User: The target is a DUF2849 domain-containing protein from Gammaproteobacteria.

Target sequence: MKKLLVIRNQNNHYLGRHGEWLDGSHVSALFRTEHRDAALNELFETNIRDFDLRGEILECEIDKHGYPVVELINPIAAVPDAMPATERAGGEALADDNTAT

Starting nanobody, numbered sequentially along the chain: QVQLVESGGGLVQAGGTLKLSCAASGSTSIILIMAWYRQAPGKQRELVASINIRGGTRYADSVKGRFTISKDNAENTLYLRMNSLKPEDTAVYYCKALLLENYRMNDYWGQGTQVTVSS

All structures and outcomes here are computed predictions, with no binding measurements behind them.

True or false: the D107Q variant is predicted to bind less tightly than its parent, the best design so far.

Expert: True, far less tightly. The binder's CDR3 Asp107 forms a salt bridge with target Arg54, which neutral Gln only grazes. Binder Leu98 also loses that arginine, suggesting the charge pair organizes nearby packing.

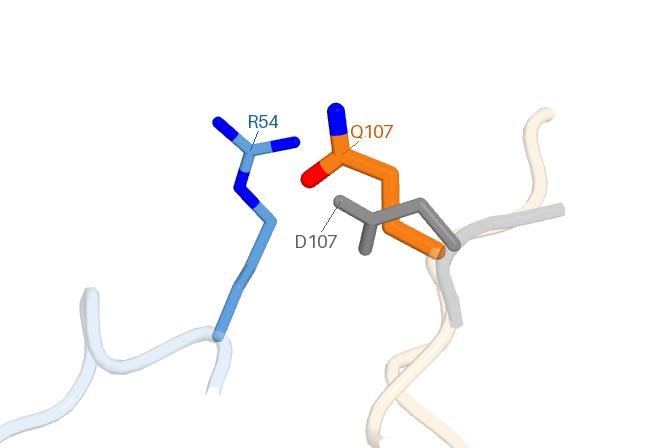
D107Q beside target Arg54, with the old side chain gray, the new one orange and target residues blue. These views use one predicted model apiece and draw its polar contacts as dashes; some don't hold up in repeat predictions, and the text doesn't count them.

User: Can the Y103I variant out-bind the parent?

Expert: No, it is predicted to fall short. The binder's CDR3 Tyr103 lies against target Arg36, Leu40 and Ile57. Ile keeps the packing and backbone hydrogen bond with Ile57, but is probably too short to reach the other two.

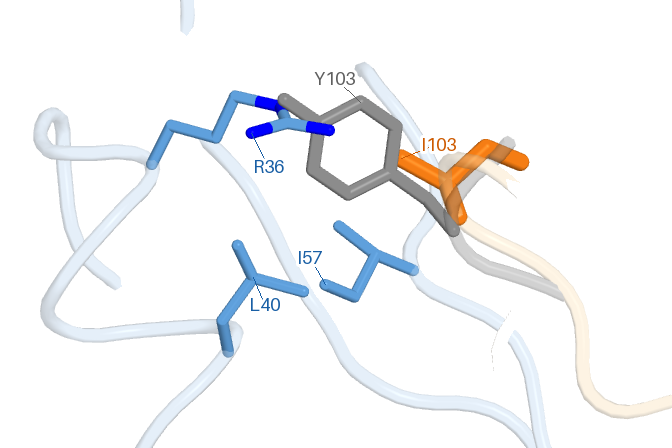
Y103I with target Arg36, Leu40 and Ile57.

User: Is R54M an improvement over the parent?

Expert: No, its predicted binding is on par, so the parent stays. At the binder's CDR2 position 54, both Arg and Met rest on target Ile48, suggesting that a long side chain suffices without the charge. Target Phe51 trades contact with binder Asn52 for binder Leu47.

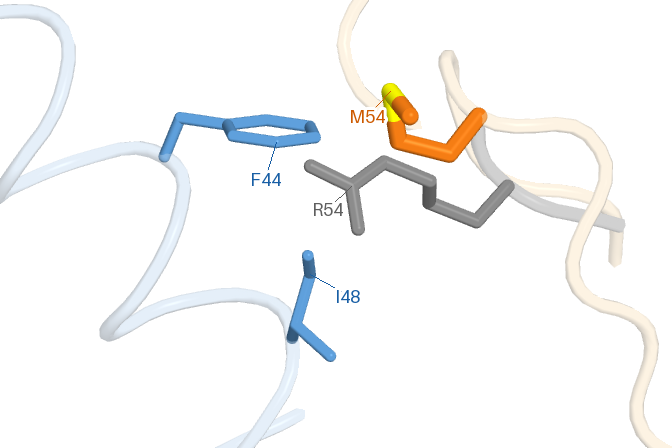
R54M with target Phe44 and Ile48.

User: How does the D107G variant compare with the parent in affinity?

Expert: It is predicted to fall far short. Gly removes the side chain that pairs with target Arg54, and no reliable bound arrangement emerges. As with Gln, losing the negative charge is the likely cause.

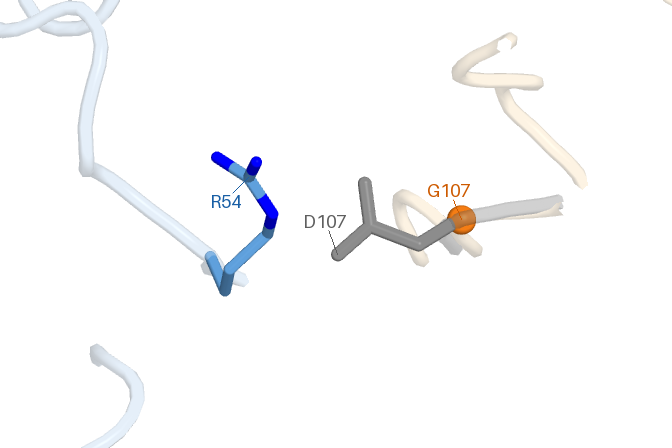
D107G superimposed on the parent's pose, with target Arg54.

User: Up, down or flat: how does S50I+L100Y+D107E affect binding?

Expert: Sharply down, in the prediction. In the binder, CDR2 Ile50 meets target Phe51 as Ser did. CDR3 Tyr100 keeps Leu100's contacts with target Leu40 and Leu43 but exchanges Phe44 for Ile57. Glu107, though still acidic, loses the bridge to target Arg54. Its extra length may misplace the charge, but the replacements cannot be judged separately.

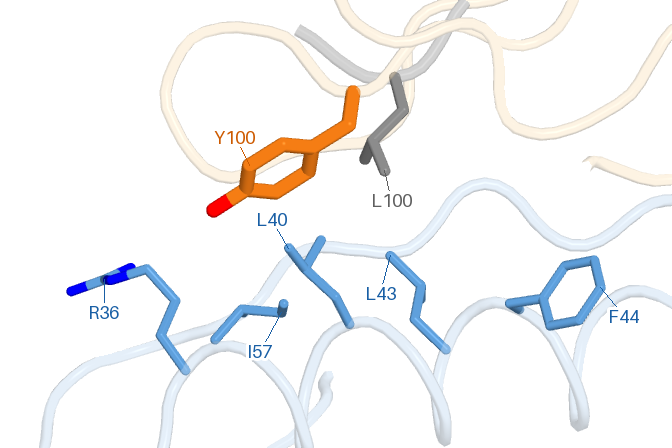
L100Y with target Arg36, Leu40, Leu43, Phe44 and Ile57.

User: Suppose L100F were present. Would this become a poorer binder?

Expert: No, a better one by prediction, and it becomes the parent. Phe keeps Leu's contacts with target Leu40, Leu43 and Phe44 and also reaches Ile57. The larger ring probably fills this hydrophobic patch between helix and strand more completely. Binder Ile53 also gains contact with target Ile48.

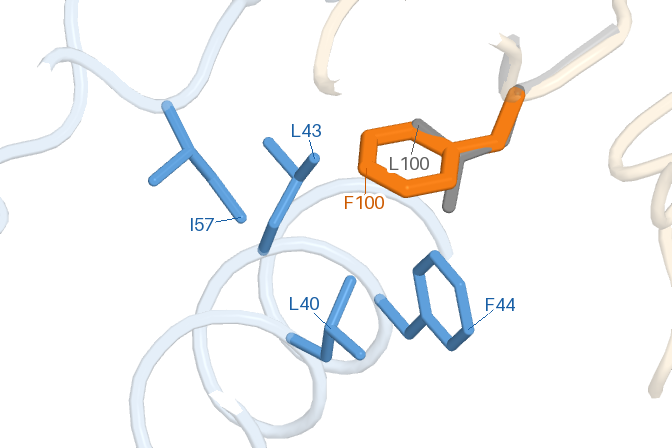
L100F with target Leu40, Leu43, Phe44 and Ile57.

User: True or false: the S50V+L98W+F100I variant binds less tightly than the parent.

Expert: True, it is predicted to bind far less tightly. The parent's Ser50 touches target Phe51, its Leu98 touches target Arg54, and its Phe100 fills the hydrophobic patch. The variant has no dependable docked structure, so crowding by Trp or underfilling by Ile remains conjecture.

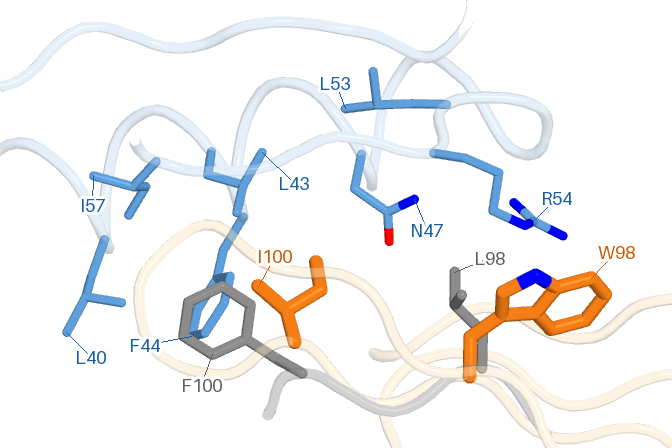
F100I and L98W superimposed on the parent's pose, with target Leu40, Leu43, Phe44, Asn47, Leu53, Arg54 and Ile57.

User: Can the L98E variant out-bind the parent?

Expert: No, it falls far short in the prediction. Glu turns Leu's packing against target Arg54 into a salt bridge, but binder Met105 loses target Leu43 and Asn47, and binder Arg104 stops packing against target Glu56. A charge here seems to unsettle CDR3, costing more than the bridge returns.

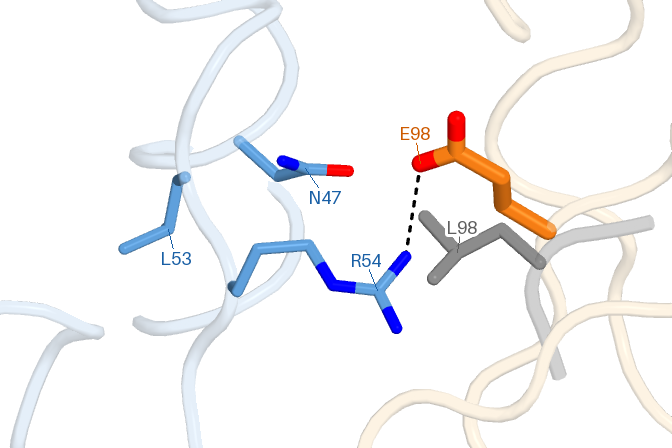
L98E with target Asn47, Leu53 and Arg54.

User: Is G56Y+R104K+D107G an improvement over the parent?

Expert: No, a large predicted step backward, with no trustworthy binding pose. In the parent, CDR2 Gly56 skims target Phe51, Arg104 pairs with target Glu56, and Asp107 pairs with target Arg54. D107G was very damaging alone and could account for this, so little follows about the other replacements.

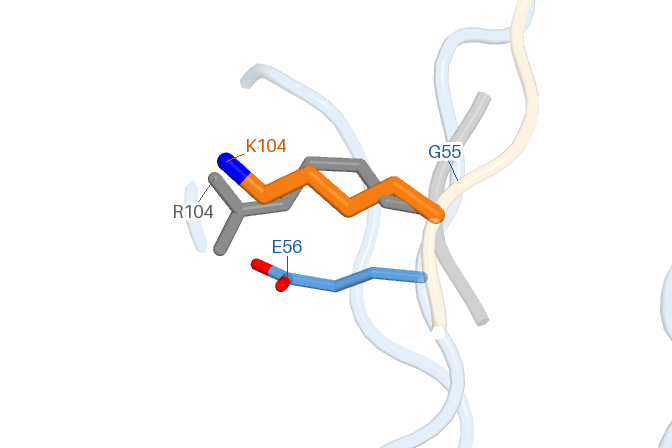
R104K with target Gly55 and Glu56.

User: How does I33V+S50E+Y103M compare with the parent in affinity?

Expert: It is predicted to outperform the parent, and takes its place. The binder's CDR1 Val33 and CDR2 Glu50 both keep contact with target Phe51, although Glu50 sits near the like-charged target Asp52. Met103 gives up Tyr's hydrogen bond to target Arg36 but still packs against Arg36 and Ile57, keeping the backbone bond to Ile57. These contacts do not explain the gain.

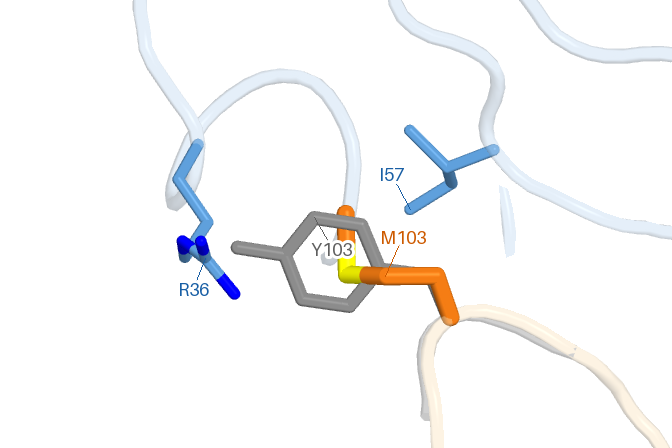
Y103M with target Arg36 and Ile57.

User: Up, down or flat: what does L32Y do to binding?

Expert: Far down, as modelled. The binder's CDR1 Leu32 rests on target Phe44, while Tyr also reaches Leu43 and Asn47. However, binder Phe100 loses Phe44, and binder Ile53 shifts from target Ile48 to Phe44. The bulky ring probably displaces well-placed neighbors.

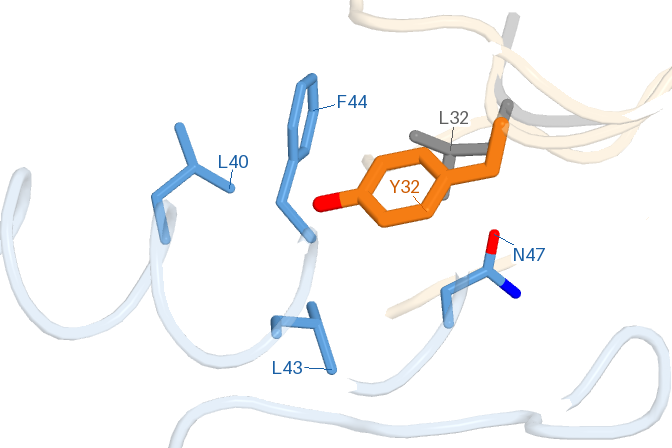
L32Y with target Leu40, Leu43, Phe44 and Asn47.

User: Suppose I51W+F100L+M103Y were present. Would this become a poorer binder?

Expert: Yes, a far poorer one is predicted. Binder Ile51 brushes target Phe51, while Trp makes no consistent contact. Leu100 retains only target Leu43. Tyr103 regains its hydrogen bond to target Arg36 and reaches Leu40, but binder Ile30 loses target Phe44, and binder Val33 and Glu50 lose Phe51. The interface appears to shift, with no single cause isolated.

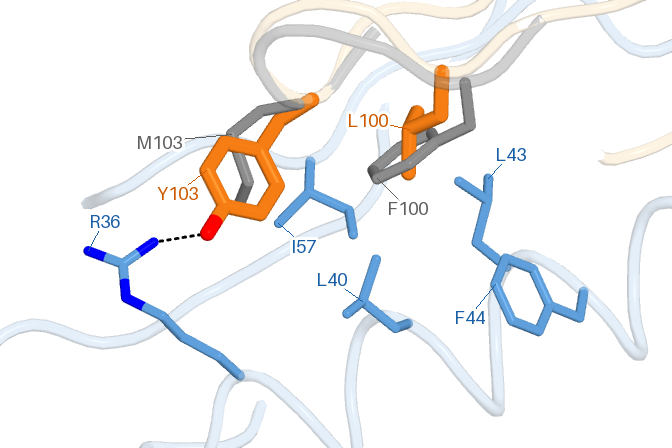
M103Y and F100L with target Arg36, Leu40, Leu43, Phe44 and Ile57.

User: True or false: the E50S variant binds less tightly than the parent.

Expert: True, according to the prediction. Ser still touches target Phe51 and removes the like-charge pairing with target Asp52, yet does worse. This reversal shows that Glu50 contributes in this parent, perhaps because its longer side chain covers the ring better.

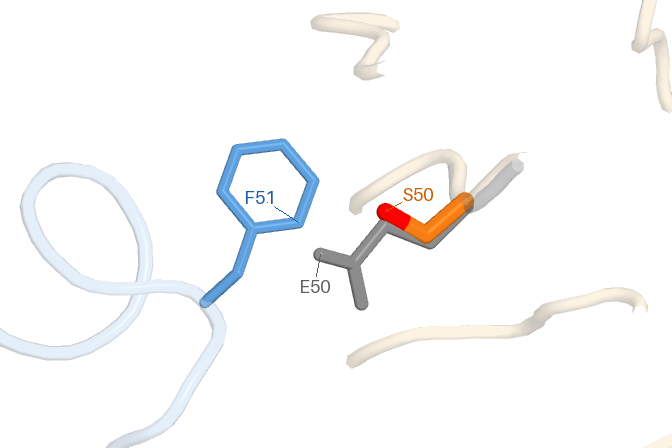
E50S with target Phe51.

User: Can the R104W variant out-bind the parent?

Expert: No, it is expected to fall short. Both Arg and Trp pack against target Glu56, so the contacts leave the loss unexplained. This parent shows no salt bridge there, but a positive side chain may still suit the acidic neighbor better.

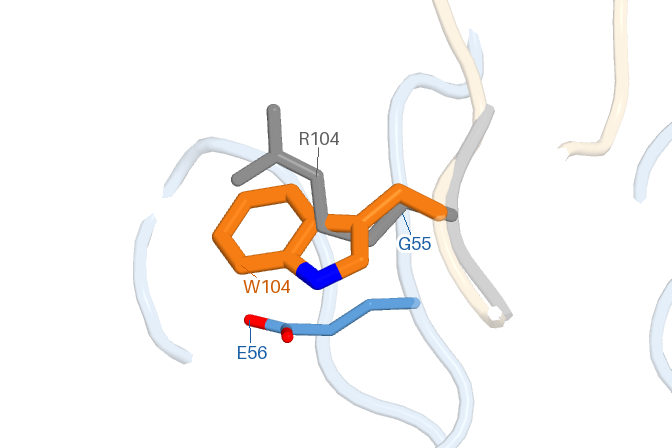
R104W with target Gly55 and Glu56.

User: Is N52L an improvement over the parent?

Expert: No, predicted binding takes a large step backward. The binder's CDR2 Asn52 sits against target Phe51, whereas Leu only grazes target Ile48. Binder Ile30 and Leu32 lose target Phe44, which binder Ile53 and Arg54 take up, and binder Leu47 replaces Val33 on Phe51. Small, polar Asn may help keep these loops aligned.

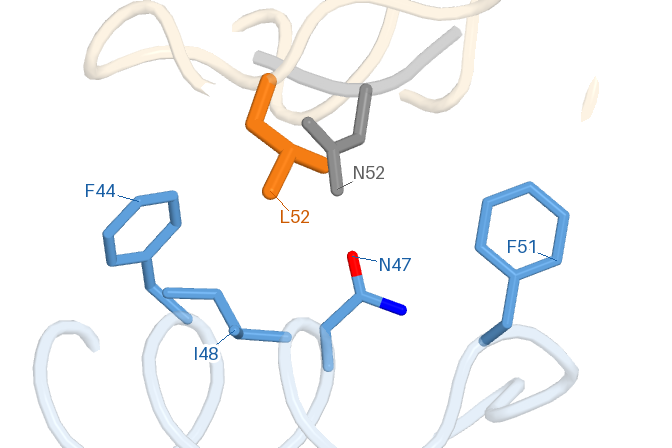
N52L with target Phe44, Asn47, Ile48 and Phe51.

User: How does T57D+R58I+L98A compare with the parent in affinity?

Expert: Its computed binding falls short. In the binder's CDR2, Asp57 is as peripheral to target Phe51 as Thr was. Ile58 keeps Phe51 but loses Arg's salt bridge with target Asp52. Ala98 still touches target Arg54, while binder Val33 loses Phe51 and binder Met105 loses target Asn47. The missing bridge may contribute, but it is not tested alone.

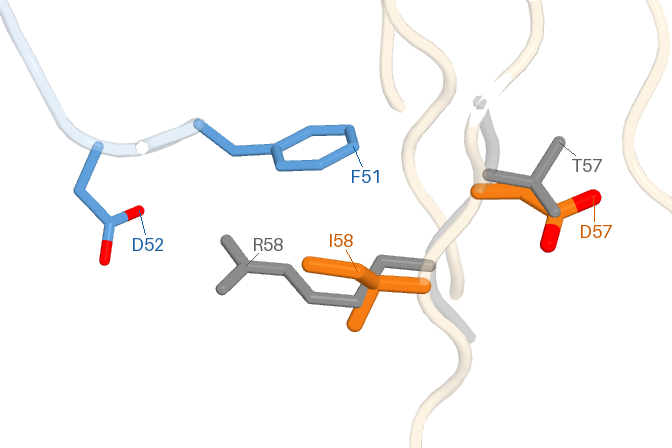
R58I and T57D with target Phe51 and Asp52.

User: Up, down or flat: how does I30L affect binding?

Expert: Flat, by prediction, so Ile stays. At this CDR1 position, both residues rest on target Phe44, and their similar size and hydrophobicity seem to matter more than their branching.

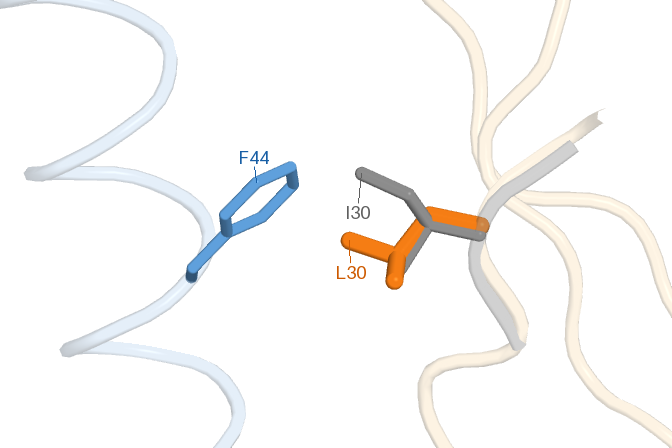
I30L with target Phe44.

User: Suppose N52G+F100V+M105E were present. Would this become a poorer binder?

Expert: Yes, far poorer in the prediction, with no credible docking. The replacements strip the side chain from binder position 52 beside target Phe51, shrink Phe100 and introduce a charge at 105. The parent's Met105 nestles among target Leu43, Asn47, Leu53, Arg54 and Gly55, with a backbone hydrogen bond to Gly55. Burying Glu there could be costly, though any of these replacements might be responsible.

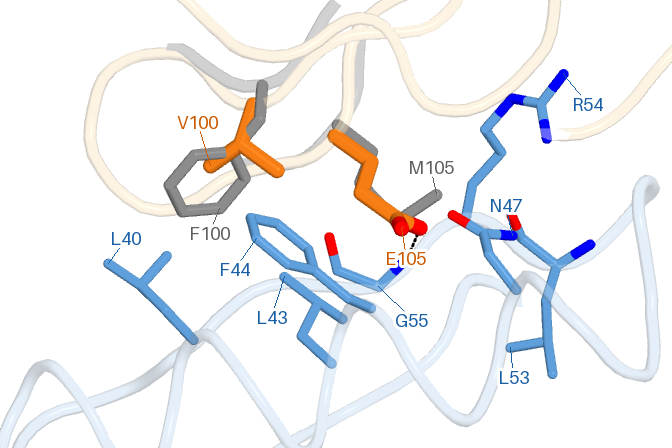
M105E and F100V with target Leu40, Leu43, Phe44, Asn47, Leu53, Arg54 and Gly55.

User: True or false: the K96E+M103V+D107W variant binds less tightly than the parent.

Expert: True, its predicted binding is far weaker. In the binder's CDR3, Glu96 turns Lys's like-charge pairing with target Arg54 into a salt bridge, while Trp107 packs against that arginine without Asp's bridge. Val103 keeps only the backbone bond to target Ile57, and binder Asn102 gains a backbone hydrogen bond to target Arg36. The new bonds apparently cannot offset the combined losses.

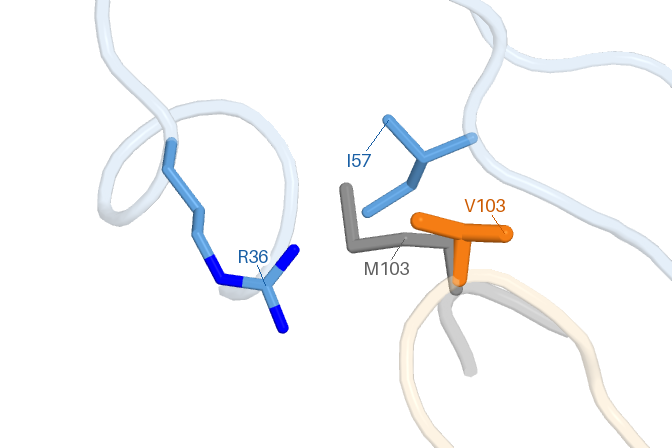
M103V with target Arg36 and Ile57.

User: Which design is best overall?

Expert: The one carrying I33V+S50E+L100F+Y103M, which has a confidently modelled interface and is predicted to bind far better than the start.

Final sequence: QVQLVESGGGLVQAGGTLKLSCAASGSTSIILVMAWYRQAPGKQRELVAEINIRGGTRYADSVKGRFTISKDNAENTLYLRMNSLKPEDTAVYYCKALLFENMRMNDYWGQGTQVTVSS

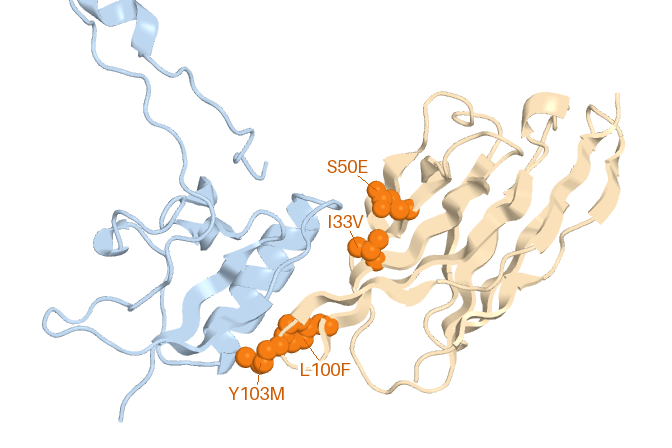
The final complex, with the target pale blue, the binder pale orange and side chains that differ from the start as orange spheres.

User: What does this target want from a binder?

Expert: The predictions favor a CDR3 with Phe100 filling the target's Leu40, Leu43, Phe44 and Ile57 patch, and Asp107 pairing with target Arg54 beside a nonpolar Leu98. They favor a side chain at binder position 103 long enough to reach target Arg36, and Arg over Trp at 104. The best design also retains Met105 and backbone bonds to target Gly55 and Ile57, though their contributions are not isolated.

Target Phe44 appears to suit aliphatic residues at binder positions 30 and 32. Around target Phe51, the predictions favor binder Glu50 and Asn52, alongside Val33 and an Arg58 that bridges to target Asp52. Binder position 54 accepts Arg or Met against target Ile48.

They disfavor losing Asp107, placing Glu at binder position 98, Tyr at 32 or Leu at 52, and more generally any new contact that comes at the expense of the surrounding packing.